The target is the C-terminal domain of chicken (Gallus gallus) glutathione S-transferase.

Target sequence: DLKERALIDMYVEGLADLYELIMMNVVQPADKKEEHLANALDKAANRYFPVFEKVLKDHGHDFLVGNKLSRADVHLLETILAVEESKPDALAKFPLLQSFKARTSNIPNIKKFLQPGSQRKPRL

Starting nanobody, numbered sequentially rather than by an antibody scheme: QVQLQESGGGLVQAGGSLRLSCAASEHIFGTVFIGWFRQAPGKEREFVAAIFWRGGNTYYADSVKGRFTISRDNAKRTQYLQMSSLKPEDTAVYYCAALVPRLGLSLGEYEFYWGQGTQVTVSS

Predicted structure:
């Protein structure tokens, strides 16, 4: 469906922007790392997560688009996990995102990928 | 072991241009971004530019915006830093680097693969 593909692309691009903002903290000067990270986490909590919580609430389905797993769901999970490394309570106000995280993390191929010692990031 | 090899450094007069290249010996699975850092004598290594693996978005340090352009050629596993309007303060050893997350999507658990460095000297 063209509408579903457009939504997937839009969500993926937005989540990529947030993820990249977070990851750029590794290159910030030491005296600016705290400010940069705080800004990124604030955007996650106040701009991104409310949007995706509303998406899940509005249609009531388990996934962001088309009631089936898509790249958008994988990117959302990736972003949630990245934010939670720095702010463990980041999903406290977002019960549907909490359920989404638990549900998506337990999908067999994703669950296997997330296990400690998996091949998702080979050691040097 | 993955190797990153820089080339294209040298001596250039102020106002001049150079193009640095960074070639990877093999694909680095899970790469977040590939970029450039530089280290001038007596100073700490600092970020110059990066290009994200997914989506190809580019980021620049303020000191080089508008003068430097990063790009990549995935078929050749090579990225480029085009440097224009060079100034004596751009004199440094330039290092190619790839950022790879170690486990999961953690902001604090990154591993840089570094090249050997290439000298750029900008004379007055």
């Amino acid at each position: 469906d063209l509408k579903e593909r457009a939504l997937i692309d839009m969500y993926v691009e937005g989540l990529a922007d947030l993820y990249e903002l977070i990851m750029m903290n590794v290159v910030q000067p030491a005296d600016k790392k705290e400010e940069h990270l705080a800004n990124a986490l604030d955007k996650a909590a106040n701009r991104y997560f409310p949007v995706f919580e509303k998406v899940l609430k509005d249609h009531g389905h388990d996934f962001l688009v088309g009631n089936k797993l898509s790249r958008a769901d994988v990117h959302l999970l990736e972003t949630i996990l990245a934010v939670e490394e720095s702010k463990p309570d980041a999903l406290a106000k977002f019960p549907l995102l909490q359920s989404f995280k638990a549900r998506t993390s337990n999908i067999p191929n994703i669950k296997k990928f997330l296990q400690p010692g998996s091949q998702r990031k080979p050691r040097l | 072991q993955v190797q990153l090899q820089e080339s294209g450094g040298g001596l250039v007069q102020a106002g001049g241009s150079l193009r640095l290249s960074c070639a990877a010996s093999e694909h680095i699975f899970g790469t977040v971004f590939i970029g450039w850092f530089r280290q001038a004598p007596g100073k700490e290594r600092e970020f110059v530019a990066a290009i994200f693996w997914r989506g190809g978005n580019t980021y620049y340090a303020d000191s080089v915006k508008g003068r430097f352009t990063i790009s990549r050629d995935n078929a050749k596993r090579t990225q480029y830093l085009q440097m224009s309007s060079l100034k004596p303060e751009d004199t440094a050893v330039y290092y190619c680097a790839a950022l790879v997350p170690r486990l999961g999507l953690s902001l604090g658990e990154y591993e840089f693969y570094w090249g050997q460095g290439t000298q750029v000297t900008v004379s007055s």

Every structure and binding outcome here is computed, with nothing measured in the lab.

## Trial 1: Phe29 and Phe33

Problem: The starting nanobody is our reference, the best design so far. Its CDR1 residue Phe29 rests on target Pro122, and Phe33 on target Val26 and Val27. Does mutating Phe29 to Ile and Phe33 to Tyr raise predicted binding?

Solution: No, it lowers it sharply. The variant has no reliable pose, so contacts cannot explain the loss.

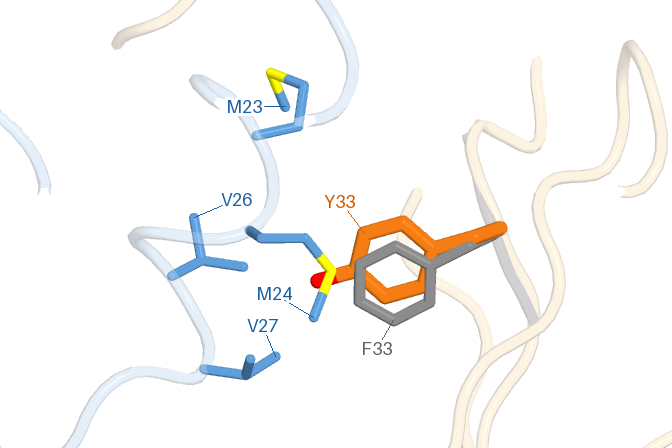
Phe33 to Tyr, overlaid on the earlier pose near target Val26 and Val27, with the old side chain gray, the new one orange and target residues blue. Dashes in these pictures mark polar contacts in a single prediction; the discussion ignores those that don't recur across predictions.

## Trial 2: Phe29 and Arg102

Problem: We mutate Phe29, on target Pro122, to Tyr, and CDR3's Arg102, which has no stable contact, to Tyr. Does this variant bind less well than the reference?

Solution: Yes, far less well, by prediction. Tyr29 meets target Leu124 and Tyr102 meets target Lys121, but the binder shifts. Its Phe37, Phe47 and Phe52 lose contacts with target Val27, Met24 and Met23 respectively, probably a poor trade.

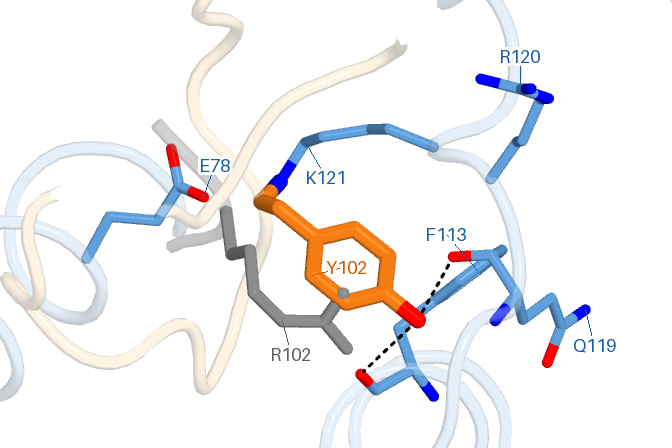
Arg102 to Tyr near target Gln119, Arg120 and Lys121, with the old binder overlaid on the new pose.

## Trial 3: Gly55 and Leu103

Problem: Gly55 in CDR2 makes no lasting contact, and Leu103 in CDR3 grazes target Arg120. Would Gly55 to Arg with Leu103 to Tyr disrupt binding?

Solution: No, predicted binding improves, and this becomes the reference. Arg55 forms salt bridges with target Glu13, Asp17 and Glu20 and hydrogen bonds to the helix backbone, while Tyr103 lies against target Gln119. Positive charge suits that acidic patch, though either mutation could be responsible.

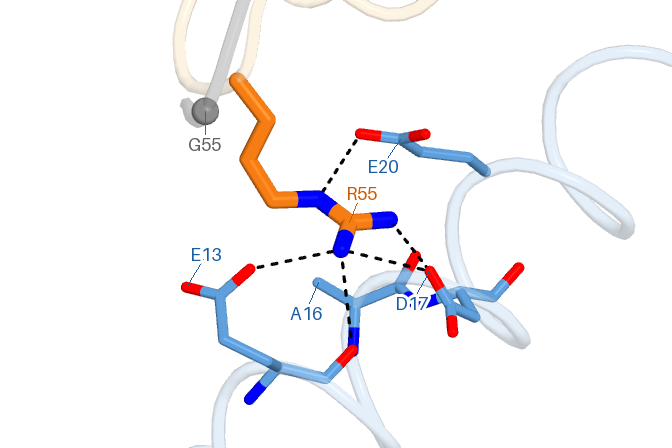
Gly55 to Arg beside target Glu13, Ala16, Asp17 and Glu20.

## Trial 4: Leu105 and Gly108

Problem: In CDR3, Leu105 sits against target Glu78, Leu81 and Leu114, and Gly108 skims target Glu85. Is the nanobody a worse binder after Leu105 to Gly and Gly108 to Val?

Solution: No, it is predicted to bind about the same, and the reference stays. Gly105 gives up the leucine's packing, while Val108 settles on target Glu85 and binder Leu99 reaches target Met23. Losses and gains may cancel.

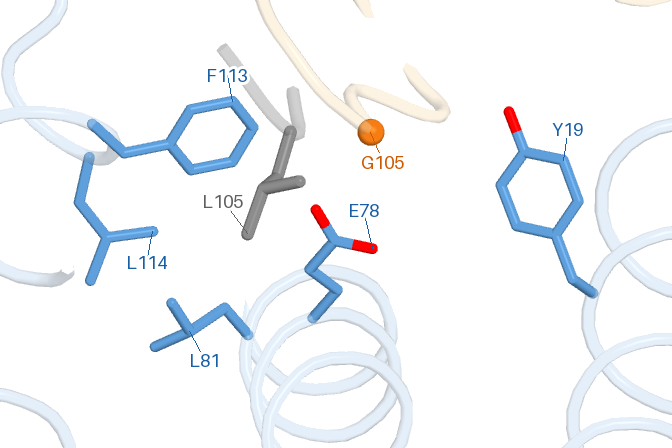
Leu105 to Gly near target Glu78, Leu81 and Leu114.

## Trial 5: Ile28 and Phe52

Problem: We mutate Ile28, which has no regular contact, to Val, and Phe52, which covers target Glu20, Met23 and Met24, to Asn. Which binds more tightly, variant or reference?

Solution: The reference does, in the prediction. Val28 also lacks contacts. Asn52 hydrogen bonds to Glu20 but leaves both methionines, and the pose shifts. A small polar side chain is probably poor cover for this greasy surface.

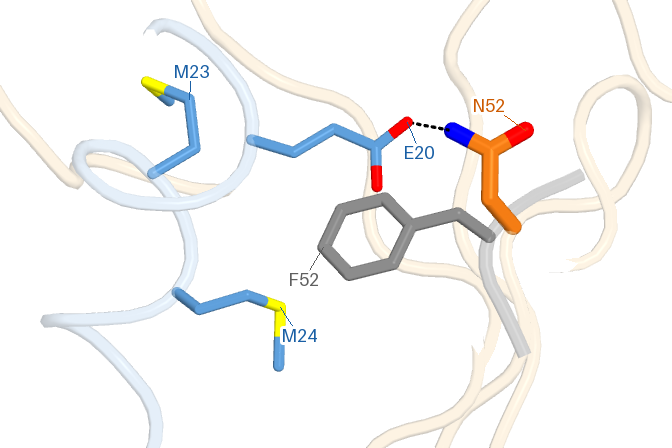
Phe52 to Asn beside target Glu20, Met23 and Met24.

## Trial 6: Arg55 and Tyr59

Problem: Arg55 pairs with the target's acidic patch, and Tyr59 leans on target Met24. Does Arg55 to Leu with Tyr59 to Phe compromise recognition?

Solution: No, predicted recognition is about the same, and the reference stays. In a shifted pose, Leu55 lies along target Asp17, Glu20, Leu21 and Met24, and Phe59 touches target Met24 and Val27. Hydrophobic packing may make up for the missing salt bridges.

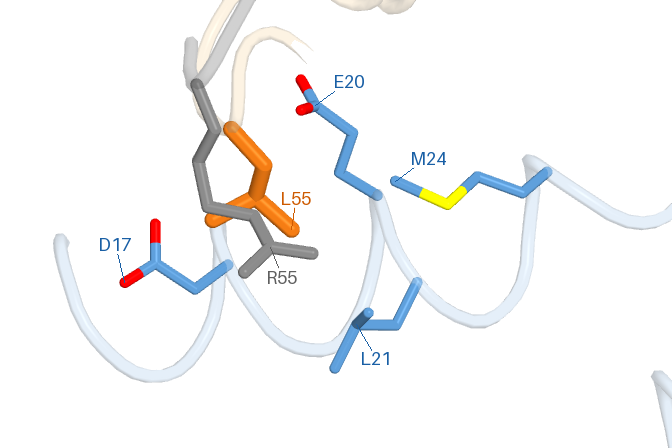
Arg55 to Leu near target Asp17, Glu20, Leu21 and Met24, with the old binder overlaid on the new pose.

## Trial 7: Arg55, Tyr103 and Tyr113

Problem: Arg55 holds the acidic patch, Tyr103 touches target Gln119, and Tyr113 brushes target Leu124. Do Arg55 to His, Tyr103 to Phe and Tyr113 to Phe together raise binding?

Solution: No, predicted binding falls steeply. The pose shifts, Phe103 moves to target Glu78, and Phe113 has no stable partner. His55 touches target Glu13 and hydrogen bonds to Asp17, but makes no salt bridges. Shorter and mostly neutral, it may be a weak substitute, though its effect is not isolated.

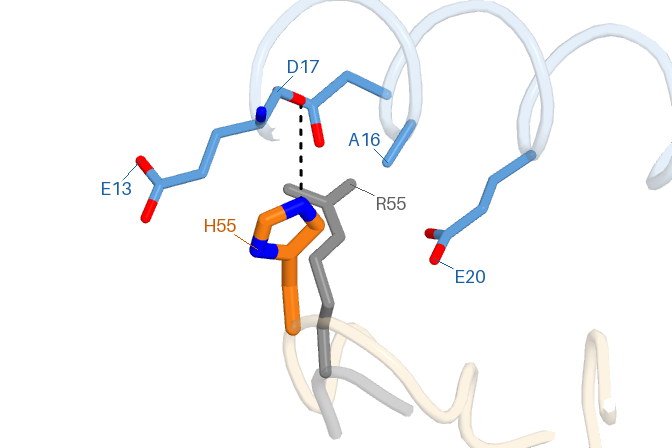
Arg55 to His beside target Glu13, Asp17 and Glu20.

## Trial 8: Phe52 and Arg54

Problem: We mutate Phe52, on target Glu20, Met23 and Met24, to Trp, and Arg54, salt-bridged to target Glu13, to Tyr. Does this variant bind less well than the reference?

Solution: Yes, it is predicted to bind less well. Trp52 keeps the same partners, while Tyr54 trades the salt bridge for target Arg123 and Leu124. The lost charge is a plausible cause, but the bulkier Trp could contribute.

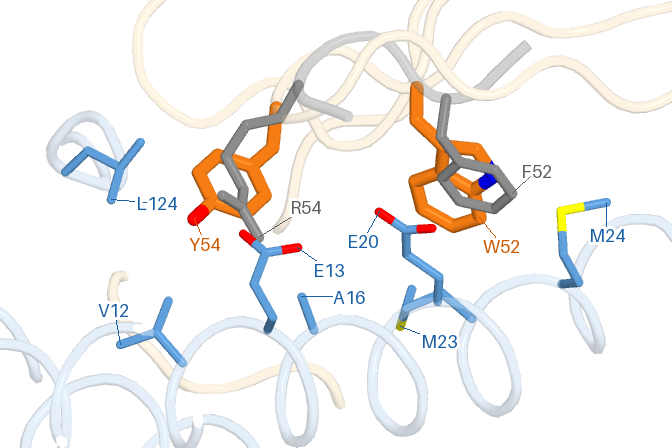
Phe52 to Trp and Arg54 to Tyr near target Glu13, Glu20, Met23, Met24 and Leu124.

## Trial 9: Arg55 and Leu99

Problem: Arg55 engages the acidic patch, and CDR3's Leu99 touches target Val26. Would Arg55 to Phe with Leu99 to Val disrupt binding?

Solution: Yes, modelled binding weakens. Phe55 rests on target Val12, Glu13 and Ala16, the shorter Val99 loses Val26, and binder Arg54 loses its bridge to Glu13. Unlike Leu55 earlier, Phe55 does not reach target Met24, so it may compensate less for the missing charge.

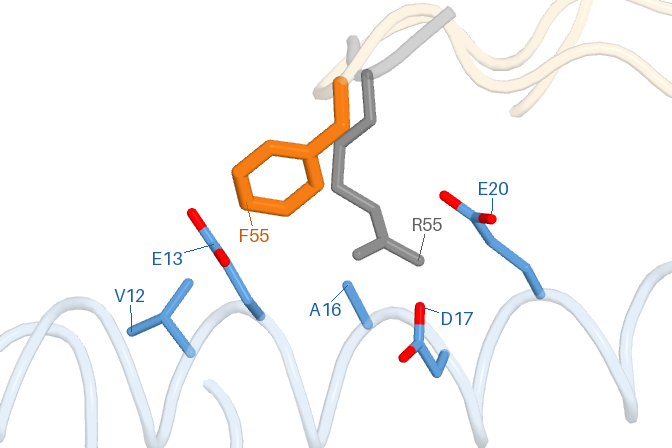
Arg55 to Phe beside target Val12, Glu13 and Ala16.

## Trial 10: Phe29, Arg102 and Gly108

Problem: Phe29 now has no stable contact, Arg102 grazes target Arg120 and Lys121, and Gly108 skims target Glu85. Is the nanobody a worse binder after Phe29 to Pro, Arg102 to Ala and Gly108 to Val?

Solution: No, it is predicted to bind better and becomes the reference. Pro29 stays out of contact and Ala102 makes only glancing ones. Val108 presses on Glu85, which gains a hydrogen bond from binder Tyr103. Added packing and less positive charge near basic target residues could both help.

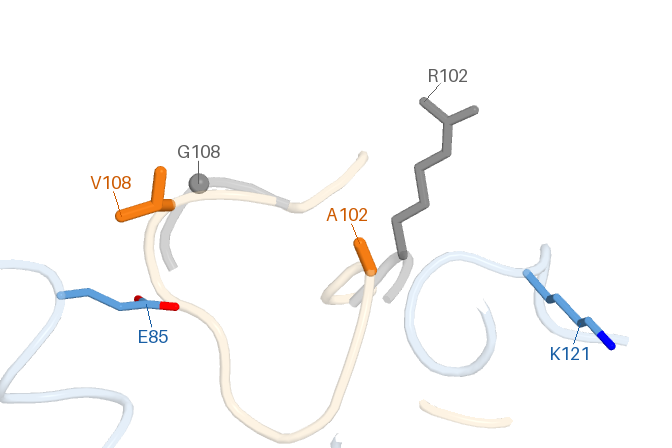
Arg102 to Ala and Gly108 to Val near target Lys121 and Glu85.

## Trial 11: Tyr59 and Leu99

Problem: We mutate Tyr59, on target Met24, to Ile, and Leu99, on target Met23 and Val26, to Arg. Which binds more tightly, variant or reference?

Solution: The reference, by a wide predicted margin. No trustworthy pose emerges, so we can only guess that a charge at 99 suits those hydrophobic partners badly, or that 59 needs its ring.

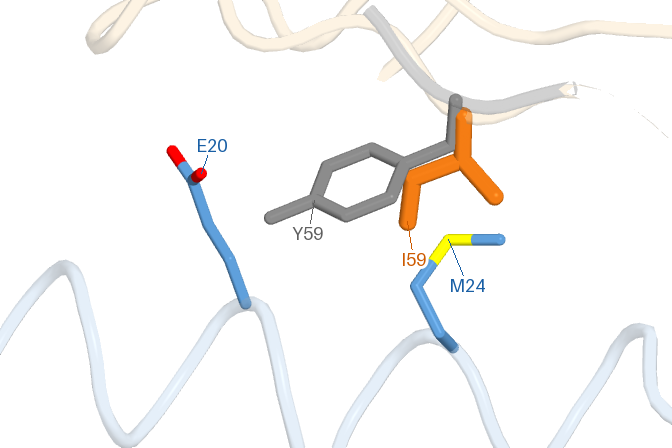
Tyr59 to Ile near target Glu20 and Met24, with the variant overlaid on the earlier pose.

## Trial 12: Tyr59, Leu105 and Leu107

Problem: On the target, Tyr59 touches Met24, Leu105 touches Tyr19 and Glu78, and Leu107 touches Ile22, Met23, Ala82 and Glu85. Do Tyr59 to Ala, Leu105 to Phe and Leu107 to Thr compromise recognition?

Solution: Yes, predicted recognition suffers badly. Phe105 packs widely, including against target Leu81, Phe113 and Leu114, but Ala59 leaves Met24 and Thr107 keeps only Glu85. The pose shifts, and framework Phe37 and Phe47 lose contacts. One well-packed ring apparently cannot offset these losses.

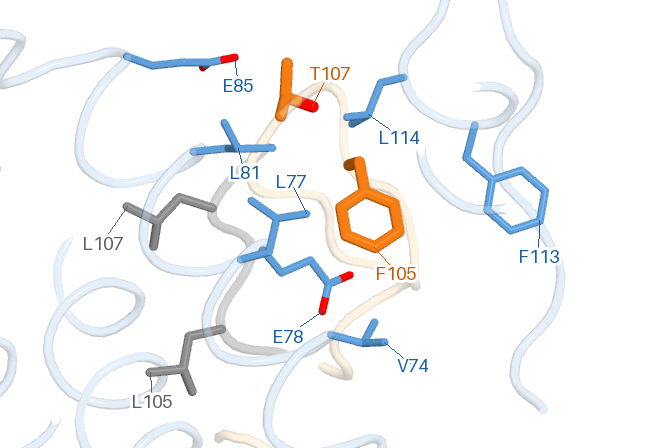
Leu105 to Phe and Leu107 to Thr near target Leu81, Glu85, Phe113 and Leu114, with the old binder overlaid on the new pose.

## Trial 13: Gly104 and Leu105

Problem: Gly104 brushes target Glu78 and Arg123, and Leu105 rests on target Tyr19 and Glu78. Does Gly104 to Ser with Leu105 to Gly raise binding?

Solution: It does, with a large predicted gain, giving a new reference. Ser104 makes little contact, but in a shifted pose Gly105 forms a backbone-to-backbone hydrogen bond with target Leu114. Binder Tyr103 gains target Leu81, and Arg54 hydrogen bonds to target His75. Glycine may let the loop approach closely, but it brought no net gain in trial 4, so context seems to matter.

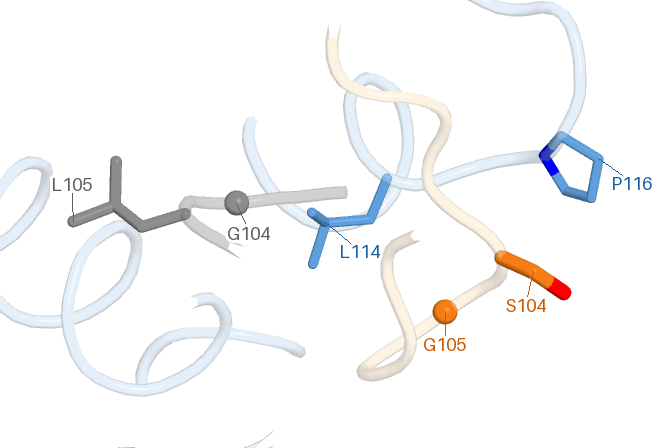
Gly104 to Ser and Leu105 to Gly near target Leu114 and Pro116, with the old binder overlaid on the new pose.

## Trial 14: Ser104 and Ser106

Problem: Ser104 lightly touches target Leu114 and Pro116, and Ser106 lightly touches target Leu81, Lys101 and Ser105. With Ser104 to Leu and Ser106 to Thr, does the variant bind less well than the reference?

Solution: Yes, predicted binding is much weaker. Leu104 reaches target Phe113 and Thr106 grazes target Val74, but the pose shifts and binder Tyr103 loses target Leu81, Phe113 and Leu114. Extra bulk probably unseats the loop.

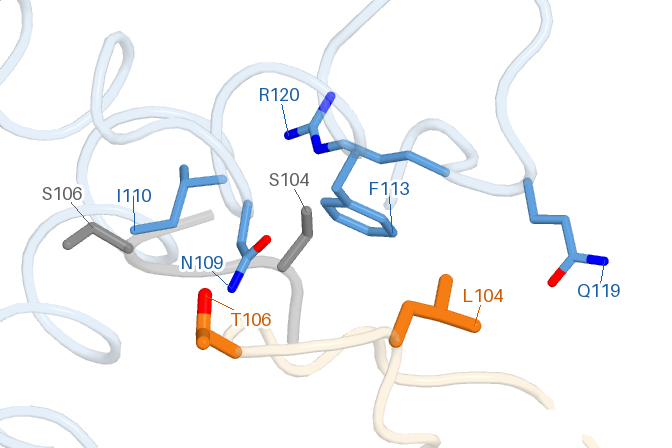
Ser104 to Leu and Ser106 to Thr near target Ile110 and Phe113, with the old binder overlaid on the new pose.

## Trial 15: Arg55, Tyr110 and Tyr113

Problem: Arg55 grips the acidic patch, Tyr110 spans target Met23, Ala82 and Glu85, and Tyr113 skims target Gln119. Would Arg55 to Phe, Tyr110 to Leu and Tyr113 to Phe disrupt binding?

Solution: Yes, severely, by prediction. The pose shifts, leaving Phe55 on target Val12, Ala16 and His75, Leu110 on target Arg120, and Phe113 without a stable contact. Losing both the salt bridges and Tyr110's original packing likely hurts.

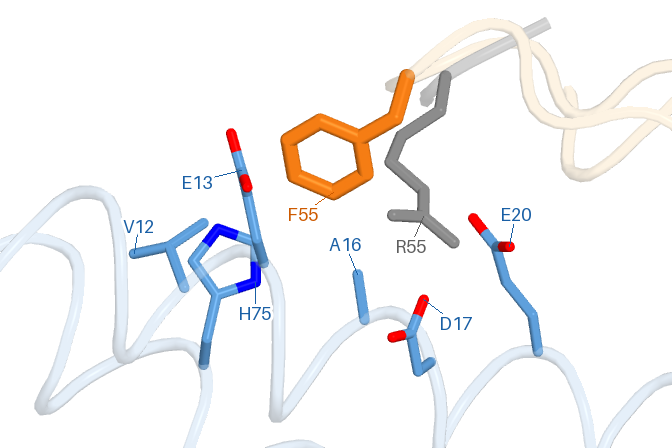
Arg55 to Phe near target Val12, Ala16 and His75.

## Trial 16: Gly105 and Val108

Problem: Gly105 hydrogen bonds to target Leu114, and Val108 sits on target Leu81 and Glu85. Is the nanobody a worse binder after Gly105 to Leu and Val108 to Tyr?

Solution: Yes, it is expected to bind far worse. Leu105 trades its backbone bond for target Tyr19 and Ala82, and Tyr108 leaves Leu81 while hydrogen bonding to target Ser86. In the shifted pose, binder Tyr103 also loses Leu81, suggesting that larger residues spoil this loop arrangement.

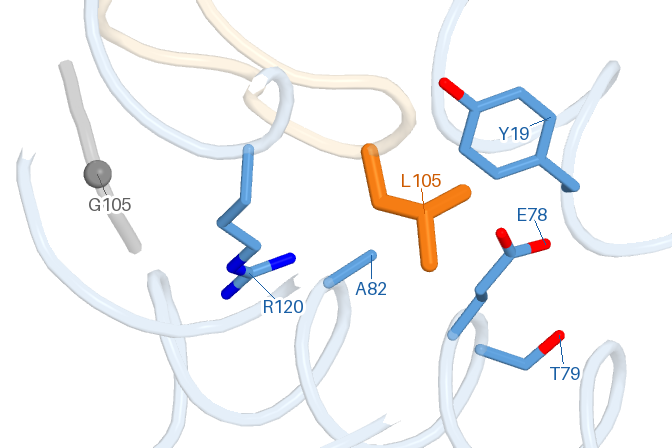
Gly105 to Leu near target Tyr19, Glu78 and Ala82, with the old binder overlaid on the new pose.

## What this target wants

The best design comes from trial 13 and is predicted to bind far better than the start. It carries Phe29 to Pro, Gly55 to Arg, Arg102 to Ala, Leu103 to Tyr, Gly104 to Ser, Leu105 to Gly and Gly108 to Val.

Final sequence: QVQLQESGGGLVQAGGSLRLSCAASEHIPGTVFIGWFRQAPGKEREFVAAIFWRRGNTYYADSVKGRFTISRDNAKRTQYLQMSSLKPEDTAVYYCAALVPAYSGSLVEYEFYWGQGTQVTVSS

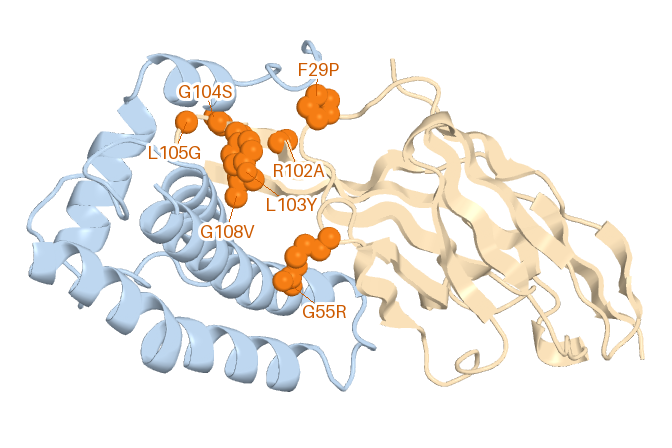
The final complex, with the target pale blue, the binder pale orange and side chains that differ from the start as orange spheres.

The predictions favor hydrophobic cover for target Met23, Met24, Val26 and Val27, supplied by binder Phe33, Phe37, Phe47, Phe52, Tyr59, Leu99 and Tyr110. They favor Arg55 against target Glu13, Asp17 and Glu20, although Leu is tolerated alongside Phe59, and Arg54 against target His75 and Glu78.

In CDR3, they favor Tyr103 on target Leu81, Phe113 and Leu114, Val108 on target Leu81 and Glu85, and small residues at 104 to 106, with Gly105 bonding to the target backbone.

Because mutations came in groups, the warnings are tentative: avoid bulk at 104 to 106 in this pose, a small polar residue at 52, His or Phe at 55, charge at 99, and losing the ring at 59 or 110.